# Mutating a minibinder against an Enterococcus cyclophilin-like fold protein

Let's begin with a tyrosine. It sat in a loop of our target, a cyclophilin-like fold protein from Enterococcus, and both helices of a 63-residue minibinder leaned on it. Every structure and binding effect here came from computation, with nothing measured.

Here is the target: MIRLRINGTEFHVVLEKNSAVKKLQEILPDTFSMNDLHQNEKYYDLSQKLPTNAQRVGMIEAGDVMLYGNSTLVIFYHSFETSYSYTRIGRIKNEGNLADQLGNGALEVERIH

And the starting binder: NNLTPEEKAEAIAELRAMMAFLTHATDIVSELLPDGDPEADAFNREMRGISFKLSQRIAELKQ

A model of the two together, with the target as the first chain:
């Protein structure tokens, strides 16, 4: 599990068990900025490539955390149909409305150890 | 909404075909340009964003 603080709120990411997640936990900075894409996703380009197992997912759900390509960490905050492939990283375990909690702009993210 | 069920299904199929084309375009750009090329990355991000907007239209038609 990874703990993130965003806008004063703590989020818990329940992780998948795969090699991408193992490497991500080694390289993810203690603080990083995520950009917003089309009011649907927050993304961060990692400094290193991760091992991938990209799969067609069909449906994205709000709270899904994915790797796009080999180095883009993505947090989705809407549910929608997609034809893109991703390596699954995890899912945010939250009861609130994630879109409201993350907002429309860029984020400053703190990883809590 | 004046569309028949058949017209909605056709529109949804067309939107899904467009979404599949965008992933194909993304694949071509990723094959032709170096890893980390900023123009390729920007193009691919825009295609993902457009694909999301098409998926919103599909959801509206299914209402």
């Amino acid at each position: 599990m990874i703990r993130l603080r965003i806008n004063g709120t703590e989020f818990h990411v329940v992780l998948e068990k795969n090699s991408a997640v193992k490497k991500l936990q080694e390289i993810l900075p203690d603080t990083f900025s995520m950009n917003d894409l089309h009011q649907n996703e927050k993304y961060y380009d990692l400094s290193q490539k991760l091992p991938t197992n990209a799969q067609r997912v069909g449906m994205i759900e709000a709270g899904d955390v994915m790797l796009y390509g080999n180095s883009t960490l993505v947090i989705f905050y809407h549910s929608f149909e997609t034809s893109y492939s991703y390596t699954r990283i995890g899912r945010i375990k939250n009861e609130g409305n994630l879109a409201d909690q993350l907002g429309n702009g860029a984020l400053e993210v703190e990883r809590i150890h | 909404n004046n569309l028949t069920p058949e017209e909605k299904a056709e529109a949804i199929a067309e939107l899904r075909a467009m979404m599949a084309f965008l992933t194909h375009a993304t694949d071509i750009v990723s094959e032709l340009l170096p890893d980390g090329d900023p123009e390729a990355d920007a193009f691919n991000r825009e295609m993902r964003g457009i694909s999301f907007k098409l998926s919103q239209r599909i959801a509206e038609l299914k209402q």

That tyrosine was the target's Y84. Each step mutated the binder's best version so far, which I'll call the reference.

## Step 1: R48V/F52I

On helix 2, R48 formed a salt bridge with target E41 and lay against L37, Y68 and Y84, while F52 covered target N40, H78 and F80. Set against the reference, the variant's predicted binding was inferior. Valine gave up E41 and L37, and isoleucine gave up H78. Either change could have hurt.

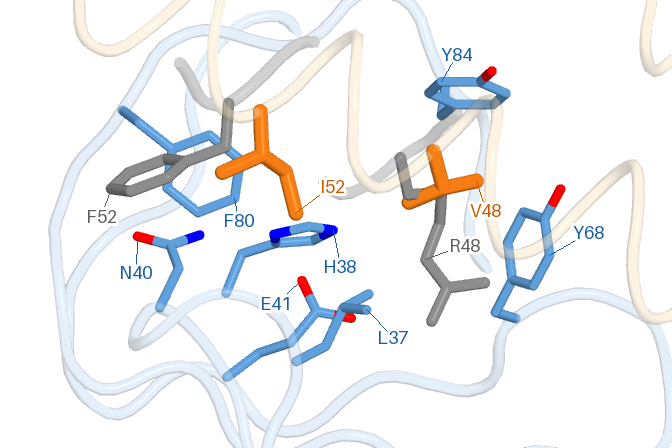
R48V/F52I near target E41, F80 and Y84, with old side chains gray, new ones orange and target residues blue. In every panel, a dashed line is a polar contact in that particular model; a bond that most other predictions lack is treated as absent in the text.

## Step 2: F52I

Now take F52I alone, replacing the ring that touched target N40, H78 and F80. Bearing this mutation, the binder was predicted to bind less strongly. Isoleucine again missed H78, and its branching near the backbone may have suited the helix poorly.

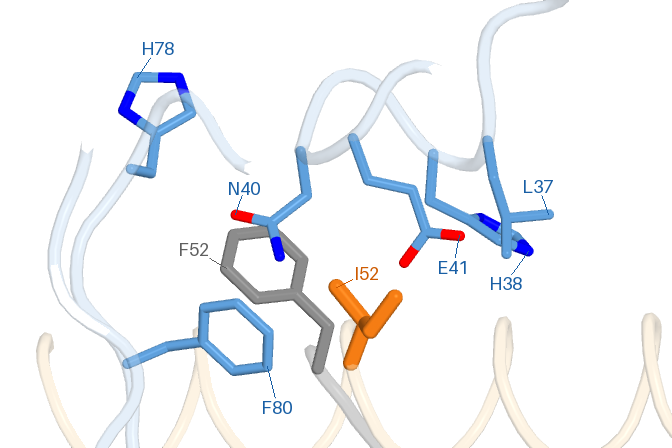
F52I near target N40, H78 and F80.

## Step 3: M47K

M47, on helix 2, only grazed target Y84. In this binder, M47K reduced computed binding. Lysine was just as peripheral, and binder M19 lost touch with target T82, but the contacts offered no clear explanation.

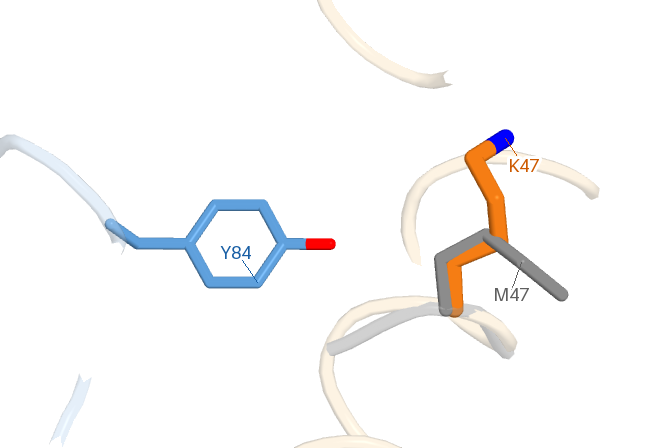
M47K beside target Y84.

## Step 4: R16M/D35S/M47F

R16 on helix 1 and D35 in the loop formed salt bridges with target E81 and K49, while M47 brushed Y84. The variant's predicted affinity sank far below the reference. No reliable bound arrangement emerged. Removing both charge pairs was a plausible cause, though the added phenylalanine could have contributed.

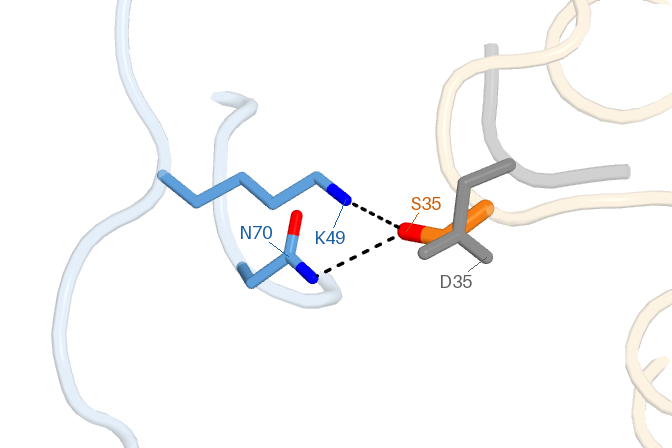
D35S near target K49 and N70.

## Step 5: L22K/T23V

On helix 1, L22 skimmed target Y84, and T23 rested on S83 and Y84. Compared with the reference, modelled binding was far inferior. The binder could not be placed with confidence. Perhaps lysine disturbed hydrophobic packing, but the mutations were not separated.

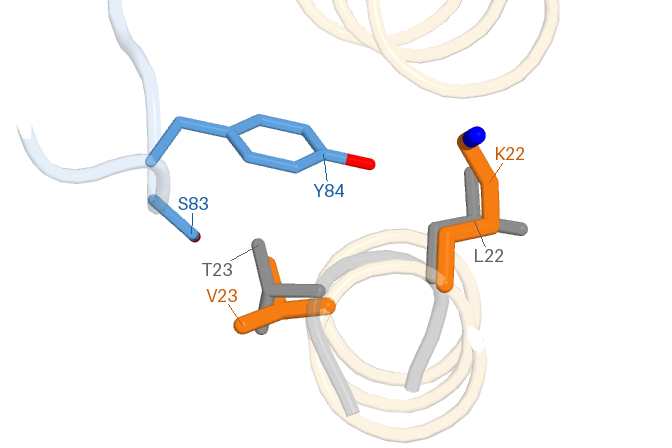
L22K/T23V near target S83 and Y84.

## Step 6: T26D

T26, on helix 1, lay against target Y84 and hydrogen-bonded to it. With aspartate there, the binder was predicted to bind more strongly, and it became the reference. D26 kept both interactions, and binder N44 gained packing and a hydrogen bond with target Y68, though binder E46 lost its bond to H38. A carboxylate probably accepted the tyrosine's hydrogen bond better than threonine had.

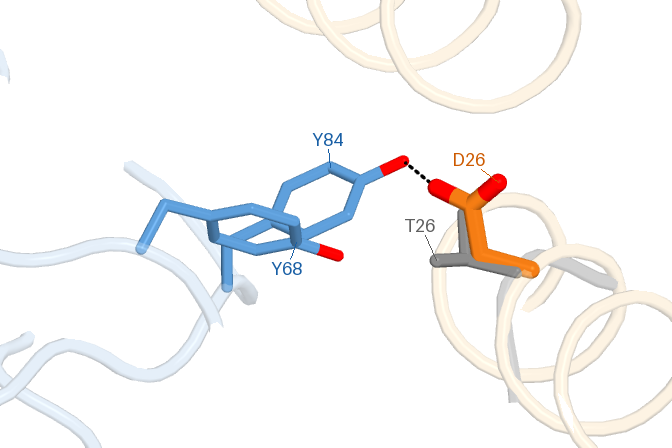
T26D with target Y68 and Y84.

## Step 7: M19Q/R45M/F52H

M19 on helix 1 touched target E81 and T82, R45 on helix 2 lay along target L37 and Y43, and F52 covered the F80 patch. Together, these mutations reduced predicted binding. Methionine kept arginine's packing and histidine hydrogen-bonded to target E41 and T82, but glutamine found no stable partner. The binder shifted, and its T23 and D26 lost their packing and hydrogen bond, respectively, to Y84, which may have outweighed the gains.

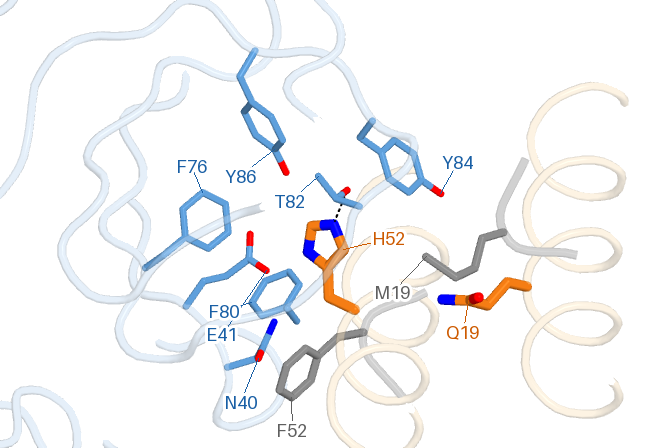
F52H and M19Q near target E41, F80, T82 and Y84.

## Step 8: M19L/N44R/G49S

M19 rested on target E81 and T82. On helix 2, N44 bonded to target Y68 and G49 hardly reached H38. Computed affinity fell far below the reference. Arginine retained Y68 and serine settled against H38, but leucine made only glancing contact. Binder D26 also switched its hydrogen bond from Y84 to Y68, possibly loosening helix 1's hold.

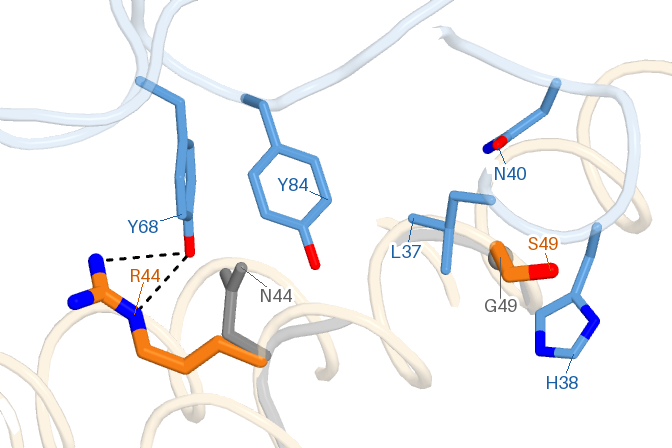
N44R and G49S near target H38, Y68 and Y84.

## Step 9: S51F/F52Y/S55Y

Along helix 2, S51 touched target Y84, F52 lay by F80, and S55 met E81. Against the reference, this variant's predicted binding was much poorer. No trustworthy complex resulted. Rings in place of small serines probably crowded this closely fitting face.

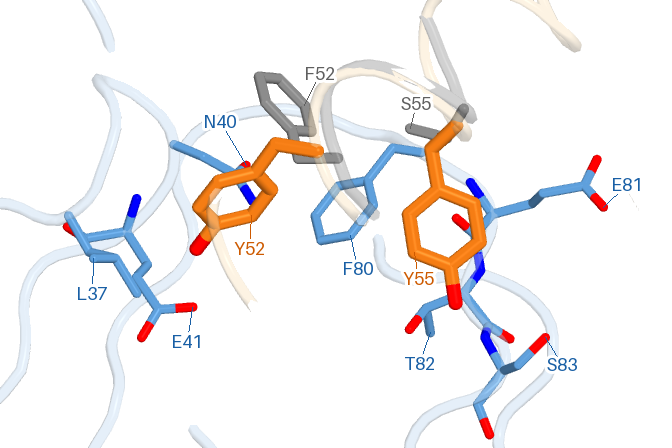
F52Y and S55Y, laid onto the earlier design's pose, near target F80 and E81.

## Step 10: T23I/D26W/D35Y

T23 touched target S83 and Y84, D26 bonded to Y84, and D35 paired with K49. Carrying these mutations, the binder was expected to bind far less strongly. Its placement was uncertain, so I can only suggest that trading well-partnered carboxylates for bulky rings was costly.

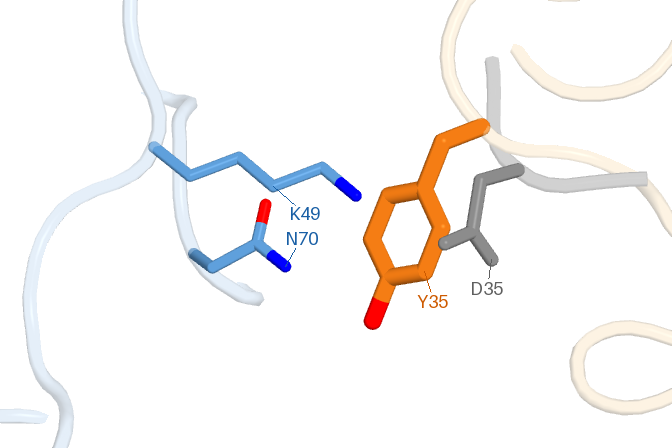
D35Y, laid onto the earlier design's pose, near target K49 and N70.

## Step 11: A20E/R45K

A20, on helix 1, scarcely met target S83, while R45 lay across target L37 and Y43. In this binder, the pair boosted predicted binding and was carried forward. Glutamate formed a salt bridge with target R56 and a hydrogen bond to S83. Lysine kept the packing and added a backbone hydrogen bond to H38. These gains apparently outweighed a like-charge approach between binder D41 and target D45, though neither mutation was tried alone.

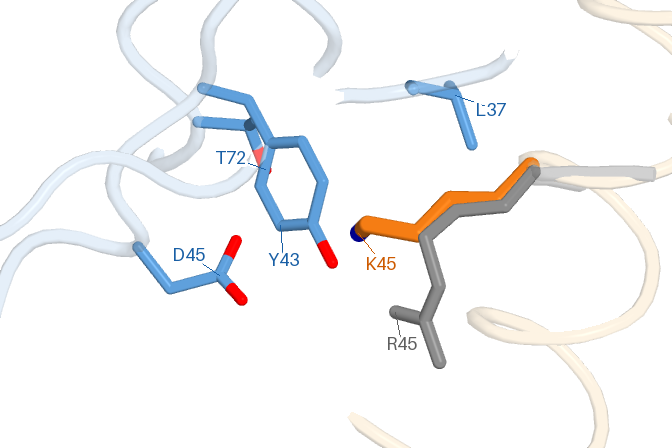
R45K near target L37, Y43 and D45.

## Step 12: M47D

We return to M47, still at the fringe of target Y84. The variant's predicted affinity stayed about level with the reference, which was retained. Aspartate also made little contact, and binder S51 slipped off Y84. Position 47 seemed to offer little direct grip.

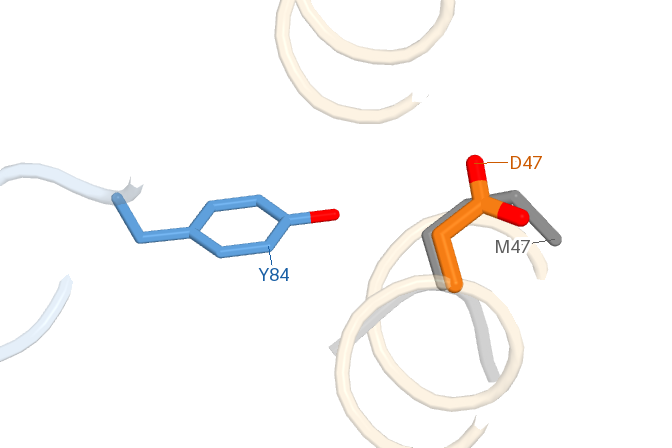
M47D beside target Y84.

## Step 13: T23V/N44D

T23 sat on target S83 and Y84, and N44 both touched and hydrogen-bonded to Y68. Set beside the reference, the variant showed superior modelled binding and replaced it. Both new residues kept those contacts, and binder D41 no longer crowded target D45, although binder M19 left E81. Valine may have suited the ring, and aspartate the tyrosine hydroxyl. Valine's presence here also cast suspicion on L22K in step 5.

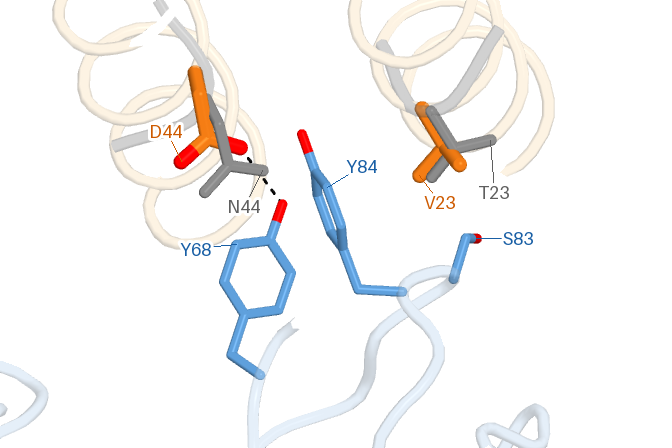
T23V/N44D with target Y68, S83 and Y84.

## Step 14: F52L/S55A/K62Q

By now F52 touched target N40 and F80 but no longer H78. S55 rested on target E81, which K62, near the end of helix 2, barely reached. With these mutations the binder was predicted to bind more strongly, giving us a new reference. Leucine and alanine preserved the packing, glutamine had no lasting contact, and binder M19 regained E81. Leucine and alanine both favor helices, unlike the earlier isoleucine, which may have helped, but the credit could not be divided.

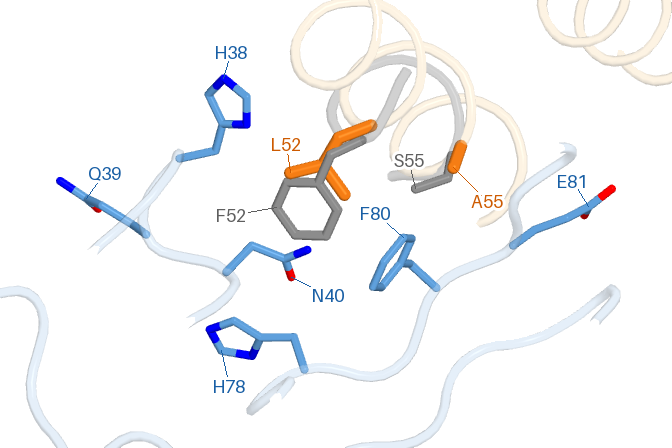
F52L and S55A near target N40, F80 and E81.

## Step 15: R48W

R48 paired with target E41 and lay against Y68 and Y84. Here, tryptophan sharply reduced computed binding. Yet it spread over target L37, Y68, T72, V74, Y84 and Y86, adding hydrogen bonds too. The E41 salt bridge vanished, as did that between binder D35 and target K49. Broader packing apparently could not replace matched charges.

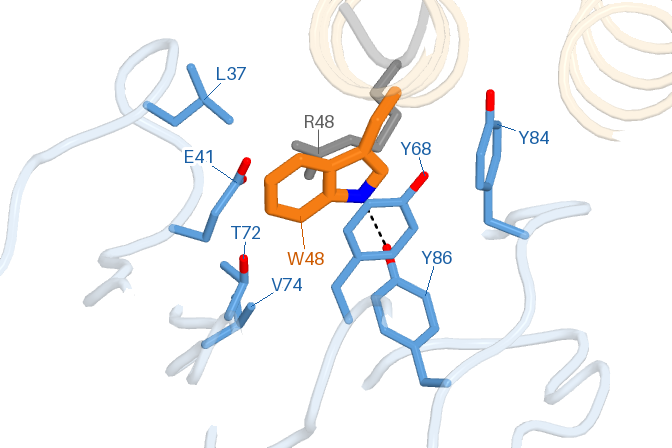
R48W among target E41, Y68, Y84 and Y86.

## Step 16: R48P/A55S

R48 again started out bridging to target E41 beside Y68 and Y84, and A55 touched E81. Predicted affinity dropped far below the reference. Serine added a hydrogen bond to the E81 backbone, but proline kept only Y84, and binder K45 lost L37 and H38. Proline removed the charge and probably distorted helix 2.

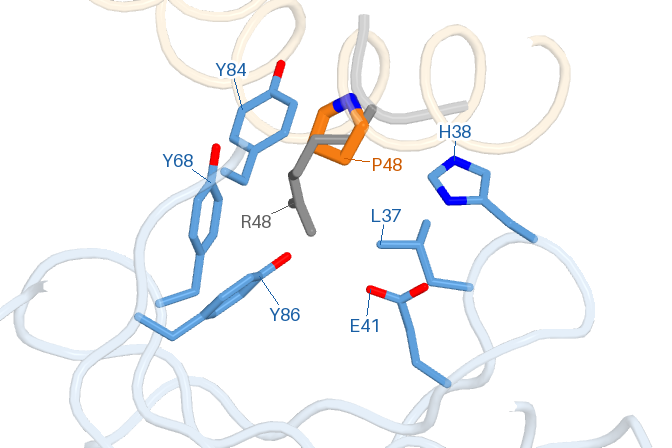
R48P near target E41, Y68 and Y84.

## What this target wants

The best design came from step 14. It carried A20E/T23V/T26D/N44D/R45K/F52L/S55A/K62Q and was predicted to bind far better than the start.

Its sequence: NNLTPEEKAEAIAELRAMMEFLVHADDIVSELLPDGDPEADAFDKEMRGISLKLAQRIAELQQ

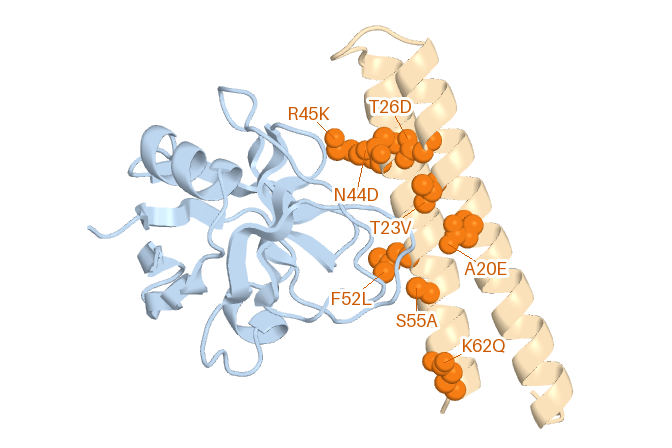
The final complex, with the target pale blue, the binder pale orange and side chains that differ from the start as orange spheres.

So what did the predictions favor? First, matched charges: binder R48 with target E41, binder R16 with target E81, and binder E20 and D35 with target R56 and K49. Every variant lacking R48 fared worse. Second, aspartates at binder positions 26 and 44, accepting hydrogen bonds from target Y84 and Y68. Third, moderately sized packing groups: the binder's M19 on E81 and T82, V23 on S83 and Y84, K45 along L37 and Y43, L52 on N40 and F80, and a small A55 against E81. Only T26D improved the prediction on its own, so the other preferences rested largely on combined changes.

The predictions argued against isoleucine at binder position 52, lysine at 47, proline within helix 2, and bulky rings replacing small or charge-paired residues, even when a ring covered more of the target.